# Reading an antibody interface on a Bacillaceae DUF3139 protein

## The target and its site

The target is a DUF3139 domain-containing protein from Bacillaceae; the sequence shown may be only one domain of it. The binder is an antibody Fv, a heavy and a light variable domain, each numbered sequentially along its own chain.

Target sequence: MRKKKLFIGALLVIASLIMMGRDYYLAKEDKPPNFSILSNVYKDGGTKVYTGLGYKVIDYNQIDGRKDVVFVPFYVDAWVIK

Starting design: VH: QVQLQQSGPELVRPGASVKISCKASGYTYTNIFFNWVKQRPGQGLEWIGWIATFVGLTKYNEKFKGKATLTVDKSSSTAFMQLSSLTSEDSAVYFCATSYDYPMDYWGQGTTVTVSS VL: DIVMTQAAFSNPVTLGTSASISCRSSKSLLDGEGHNHAYWYLQRPGQSPQLLIYRASNRFSGVPDRFSGSGSGTDFALRISRVEAEDVGVYYCGQDYDNRDTFGTGTKLELK

The site centers on a target strand, L38 to Y42, which runs into a loop at K43 to G45 and back out along G46 to K48. Beside it lie a second loop, N61 to D64, and W79 and K82 near the end of the chain. The surface mixes greasy patches (L38, V41, I63, W79) with positive charge (K43, K48). In the starting model, the heavy chain covers the strand and K43, while the light chain reaches W79, N40 and K43.

Both the structures and the outcomes below are computed, so read every binding result as a prediction, not a measurement. Each round tests its substitutions on the incumbent, the best design so far.

## Light L1 and its partners

Round 1 pairs heavy F33→D with light G32→R. Heavy F33, in H1, packs on target V41, Y42 and K43; light G32, in L1, shares a backbone-to-backbone H-bond with target W79. The pair is a poorer predicted binder, and the incumbent stays. The model finds no reliable placement for either new residue, so there are no new contacts to read. A likely factor is the loss of a large, greasy ring at heavy 33.

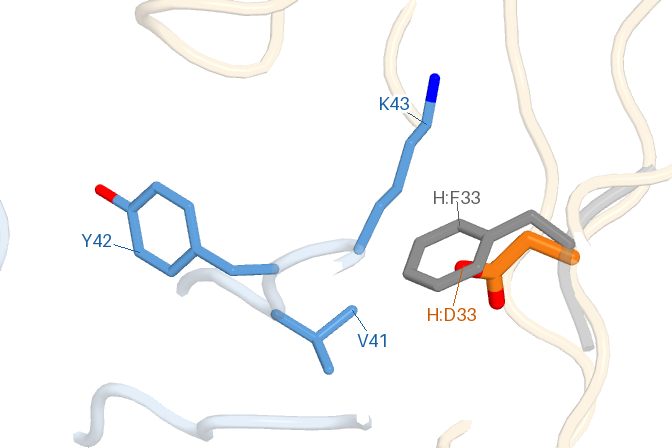
Heavy F33→D laid onto the earlier design's pose, old side chain gray and new one orange, with target V41, Y42 and K43 in blue. Throughout, dashed lines are the polar contacts of just the one model drawn; the discussion ignores those that don't recur across predictions.

Round 2 pairs heavy Y102→G, in H3, with light E33→Q, in L1. Heavy Y102 only grazes target K43, and light E33 only grazes target Q62 and R66. Predicted affinity increases, and this design becomes the incumbent. Heavy G102 now forms a backbone-to-backbone H-bond with K43, while light Q33 makes slight contact with Q62, R66, I81 and K82. Heavy K59 loses its H-bond to the backbone of target S39. Glycine's lack of a side chain may let the H3 backbone come closer, but the round doesn't separate the two substitutions.

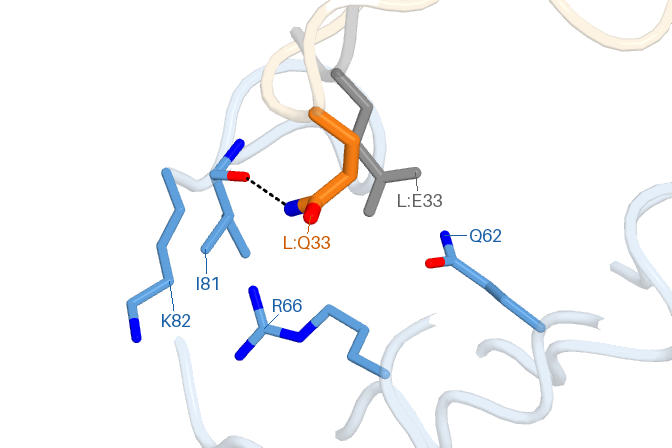
Light E33→Q, with target Q62, R66, I81 and K82.

Round 3 pairs light Q33→N with light D101→N, in L3. Light Q33 has the slight contacts just described, and light D101 forms a salt bridge with target K43. The calculation strongly disfavors the pair, and the incumbent stays. Light N33 still brushes Q62 and I81, and now W79, but no longer reaches R66 or K82. Light N101 keeps an H-bond to K43 without the charge, and heavy N35 loses its own H-bond to K43. Giving up a negative charge opposite a lysine is a plausible part of the cost.

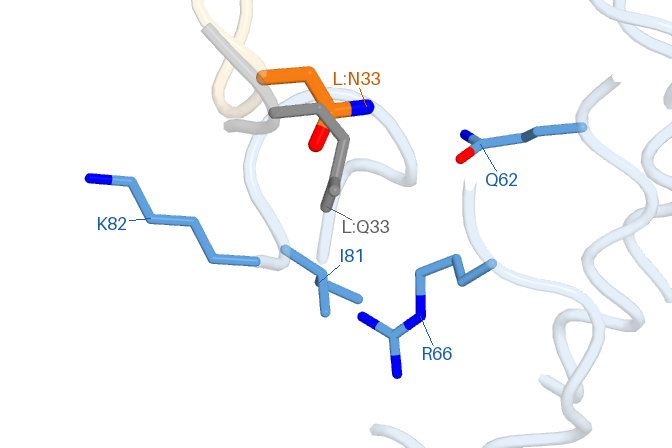
Light Q33→N, with target Q62, R66, I81 and K82.

Round 4 pairs heavy T53→V, in H2, with light Q33→K. Heavy T53 has no steady target contact; light Q33 has only its slight ones. The score hardly moves, so the incumbent stays. Heavy V53 also finds no steady contact. Light K33 gains an H-bond to target Q62, but heavy W50 loses its packing on target V41. The gain and the loss may roughly cancel.

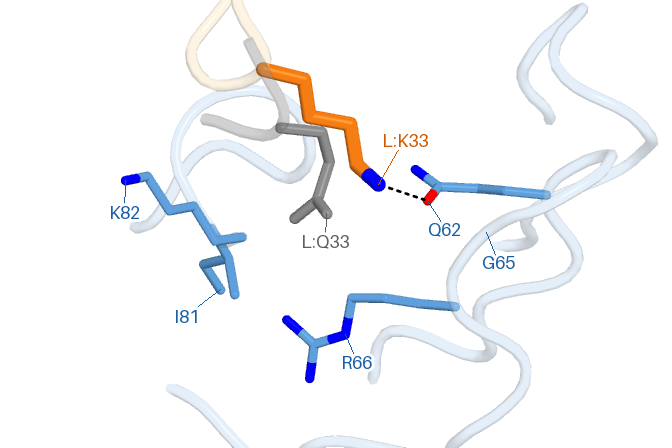
Light Q33→K, with target Q62, G65, R66, I81 and K82.

## The tip of heavy H1

Round 5 pairs heavy N31→Y with heavy A52→L. The side chain of heavy N31 H-bonds to the backbone of target G45 and packs against it; heavy A52, in H2, only grazes target V41. The result is a far poorer predicted binder, and the incumbent stays. Heavy Y31 packs on target G46 instead, without the H-bond. Heavy L52 does pack on V41, but heavy W50 and F54 both lose V41, and F54 also loses G46. The larger side chains may be crowding out contacts that the aromatics already make.

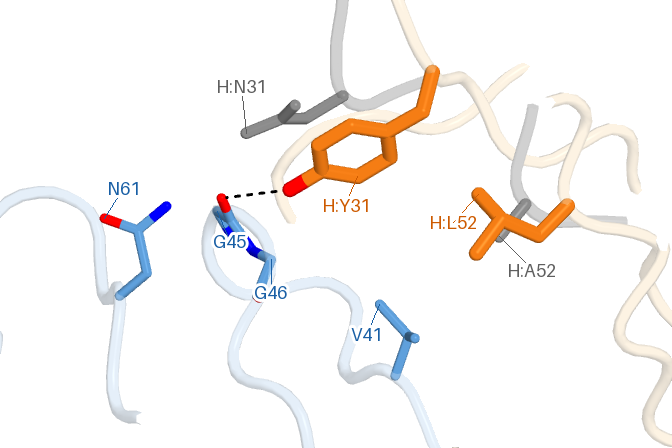
Heavy N31→Y and A52→L, with target V41, G45, G46 and N61.

Round 6 pairs heavy N31→G with light N99→E, in L3. Heavy N31 has the G45 contacts above. The side chain of light N99 H-bonds to target N40 and to the backbone of V41, and it packs on Y42. By the score the pair is inferior, and the incumbent stays. Heavy G31 makes no steady contact, as expected of a residue with no side chain to offer an H-bond. Light E99 trades its old H-bonds for one to the backbone of K43, packing on Y42 and K43. Light D98 gains an H-bond to Y42, while light Y97 loses its packing on W79.

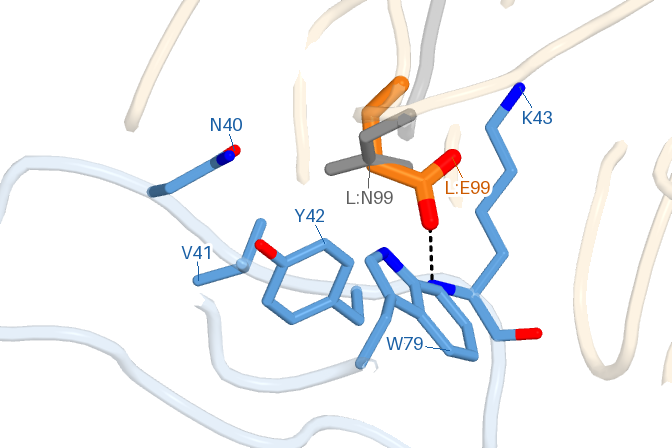
Light N99→E, with target N40, V41, Y42, K43 and W79.

## Heavy aromatics and light N99

Round 7 pairs heavy F54→M, in H2, with heavy S99→A, in H3. Heavy F54 packs on target V41, G46 and K48; heavy S99 packs on target K43. Predicted affinity decreases, and the incumbent stays. Heavy M54 retains only a light touch on K48, and heavy A99 only a light touch on K43. Around K43, heavy N35 loses its H-bond and heavy W50 its packing. Methionine has neither a ring nor a charge, so it may have little to offer in place of F54.

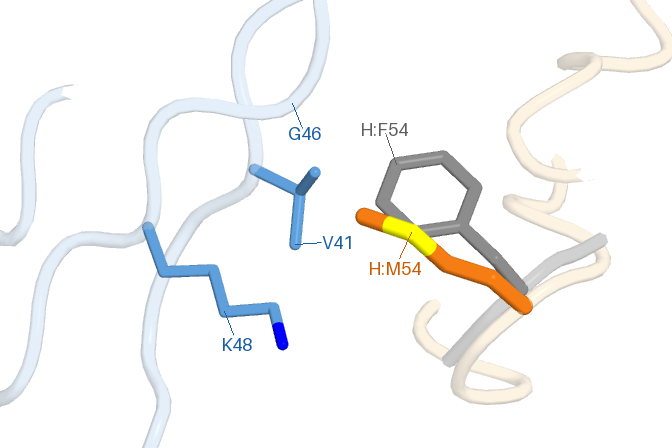
Heavy F54→M, with target V41, G46 and K48.

Round 8 pairs heavy F33→V with light N99→R. Heavy F33 packs on target V41, Y42 and K43; light N99 holds N40 and the V41 backbone through H-bonds and packs on Y42. The calculation disfavors this pair by a wide margin, and the incumbent stays. Neither new residue has a dependable modelled position. Valine is greasy but smaller than phenylalanine and has no ring, which may leave the heavy 33 site poorly filled.

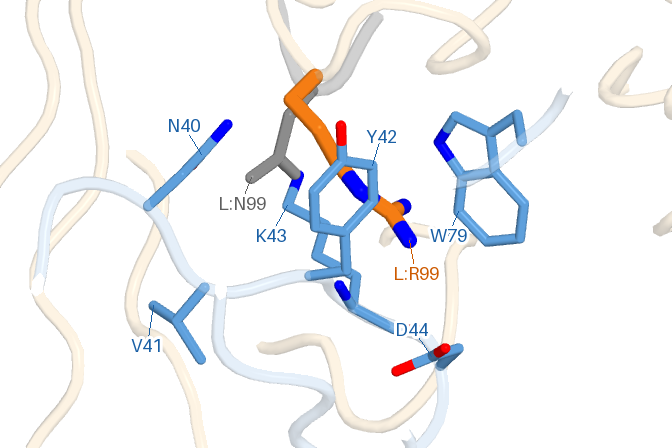
Light N99→R laid onto the earlier design's pose, with target N40, V41, Y42, K43, D44 and W79.

Round 9 pairs light D31→K, in L1, with light N99→E. Light D31 packs on target W79, and light N99 makes the contacts just listed. The pair is a poorer predicted binder, and the incumbent stays. Light K31 still packs on W79, and light Q33 now packs on K82. Light E99 again swaps its H-bonds to N40 and V41 for one to the K43 backbone, and light Y97 again loses W79. Losing asparagine's H-bonds may matter here, though this substitution has not been tested alone.

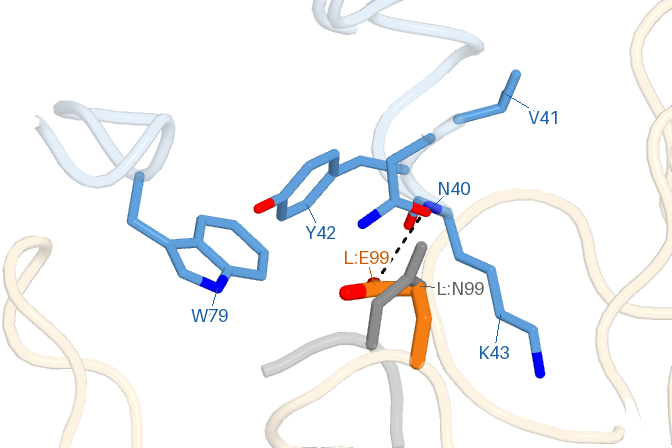
Light N99→E, with target N40, V41, Y42, K43 and W79.

## Heavy H2 and H3 along the strand

Round 10 pairs heavy L57→F, in H2, with heavy Y100→R, in H3. Heavy L57 packs on target N40 and V41; heavy Y100 packs on target I63. The pair is favored by the calculation and becomes the incumbent. Heavy F57 packs along L38, S39, N40 and V41. Heavy R100 keeps I63 and adds a backbone-to-backbone H-bond with G45. Heavy G102 gains a further backbone H-bond to K43, and heavy D101 packs on D44, though its negative charge lies close to that of D64. The larger ring at 57 probably covers more of the strand, but credit remains shared.

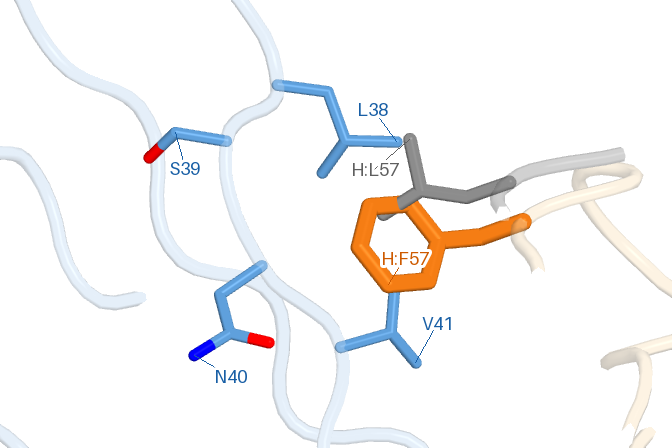
Heavy L57→F, with target L38, S39, N40 and V41.

Round 11 pairs heavy F33→Q with heavy F57→L, which restores the starting residue at 57. Heavy F33 packs on target V41, Y42 and K43, and heavy F57 on L38 through V41. The score places this pair far below the incumbent, which stays. Neither residue is placed with any confidence. Both substitutions remove an aromatic ring from the strand, a plausible cause that cannot be divided between them.

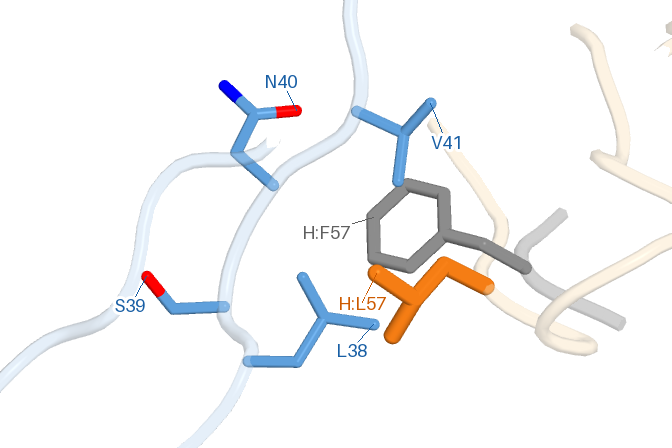
Heavy F57→L, with target L38, S39, N40 and V41.

## Heavy 33 and 54 again

Round 12 pairs heavy F33→H with light D98→S. Heavy F33 has the same three partners, and light D98 only brushes target W79. Predicted affinity decreases, and the incumbent stays. Heavy H33 packs on K43 alone, and light S98 has no steady contact. Heavy D101 gains a backbone-to-backbone H-bond with K43 but loses D44; heavy K59 loses an H-bond to N40, and heavy G102 loses one to K43. Histidine keeps a ring, but its polarity may suit V41 less well.

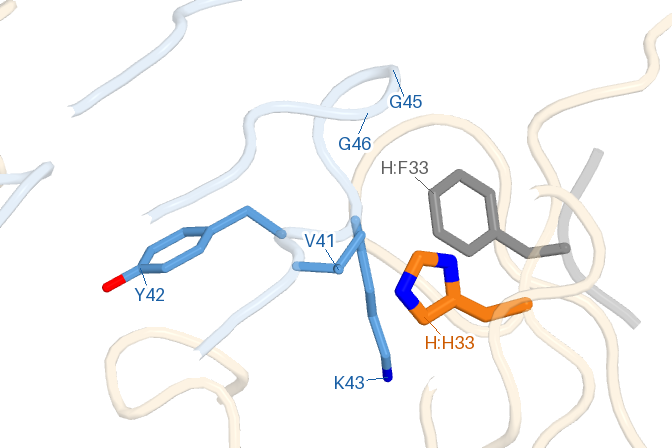
Heavy F33→H, with target V41, Y42, K43, G45 and G46.

Round 13 pairs heavy F54→D with heavy D101→M. Heavy F54 packs on target V41, G46 and K48; heavy D101 packs on D44 and I63, near the like charge of D64. The prediction is essentially level, so the incumbent stays. Heavy D54 forms a salt bridge with K48, and heavy M101 packs on I63 alone. Heavy V55 loses L38. The new charge pair may offset the lost aromatic packing.

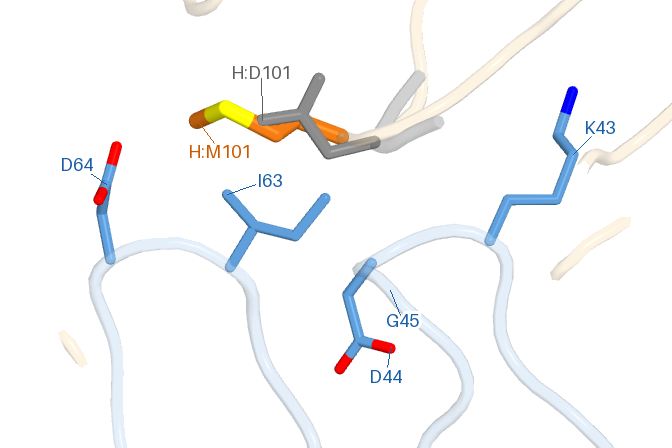
Heavy D101→M, with target K43, D44, G45, I63 and D64.

## Heavy H1, H2 and light L3

Round 14 pairs heavy F34→M, in H1, with light R100→K, in L3. Neither old residue has a steady target contact. The pair is a better predicted binder and becomes the incumbent. Neither new residue touches the target steadily either, but heavy F33 now also packs on G46, and light D96 packs on K43. Any benefit would have to be indirect, and the contacts do not show how it arises.

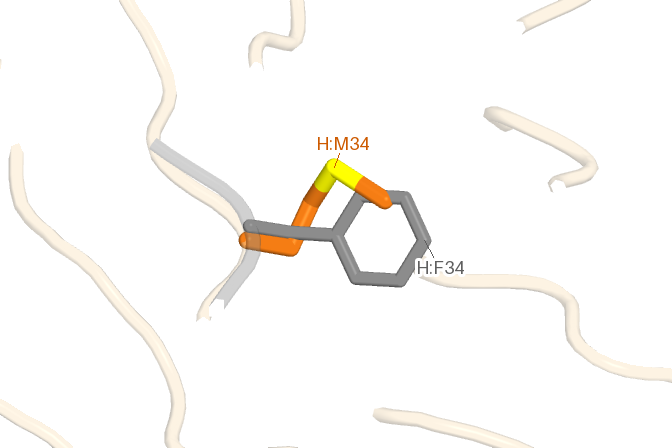
Heavy F34→M, with no target residue close enough to be drawn.

Round 15 pairs heavy A52→W with heavy S99→K. Heavy A52 grazes target V41, and heavy S99 packs on target K43. The pair is much inferior by the score, and the incumbent stays. Neither new side chain gets a trustworthy placement. Tryptophan's bulk at a position occupied by alanine may be part of the problem.

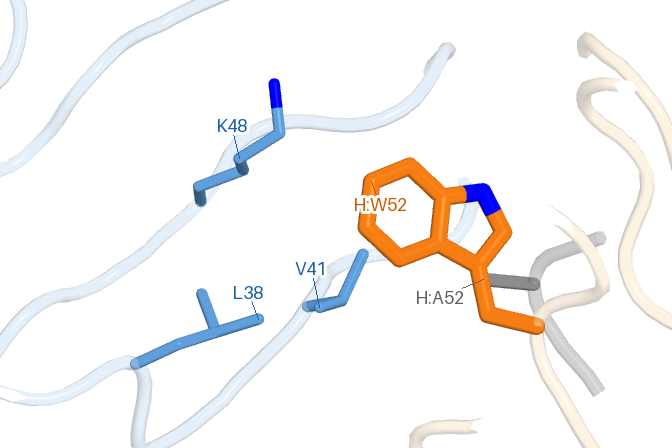
Heavy A52→W, with target L38, V41 and K48.

## The final interface

The best design is the incumbent from round 14. It differs from the start by heavy F34→M, L57→F, Y100→R and Y102→G, and by light E33→Q and R100→K. It is a far better predicted binder than the start, with moderate confidence in its modelled interface.

Final design: VH: QVQLQQSGPELVRPGASVKISCKASGYTYTNIFMNWVKQRPGQGLEWIGWIATFVGFTKYNEKFKGKATLTVDKSSSTAFMQLSSLTSEDSAVYFCATSRDGPMDYWGQGTTVTVSS VL: DIVMTQAAFSNPVTLGTSASISCRSSKSLLDGQGHNHAYWYLQRPGQSPQLLIYRASNRFSGVPDRFSGSGSGTDFALRISRVEAEDVGVYYCGQDYDNKDTFGTGTKLELK

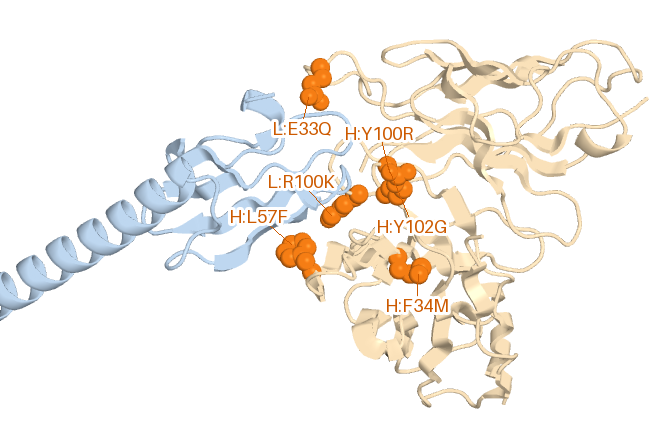
The whole final complex, target pale blue and binder pale orange, with the side chains that differ from the start as orange spheres.

## What this target wants from a binder

The predictions favor a heavy chain that lays aromatic rings along the target strand. Heavy 33 is the clearest case: D, V, Q and H each appear in a losing pair, so phenylalanine is the safe choice. Phenylalanine at heavy 57 is also favored, though only through paired substitutions. Heavy 54 is less strict: phenylalanine works, methionine sits in a losing pair, and aspartate, facing K48, comes out level alongside a second change.

Target K43 is the polar hub. The predictions favor keeping the negative charge of light D101 there, with heavy N35, S99 and the G102 backbone around it. Asparagine suits heavy 31, where its side chain reaches the G45 backbone, and light 99, where it holds N40 and V41; every replacement tried at either position belongs to a losing pair.

What to avoid, on the same evidence, is bulk at heavy 52, where leucine and tryptophan both appear in heavily disfavored pairs. Because every round changes two residues at once, these lessons are strongest where a position fails with several partners, and single substitutions would be the natural next test.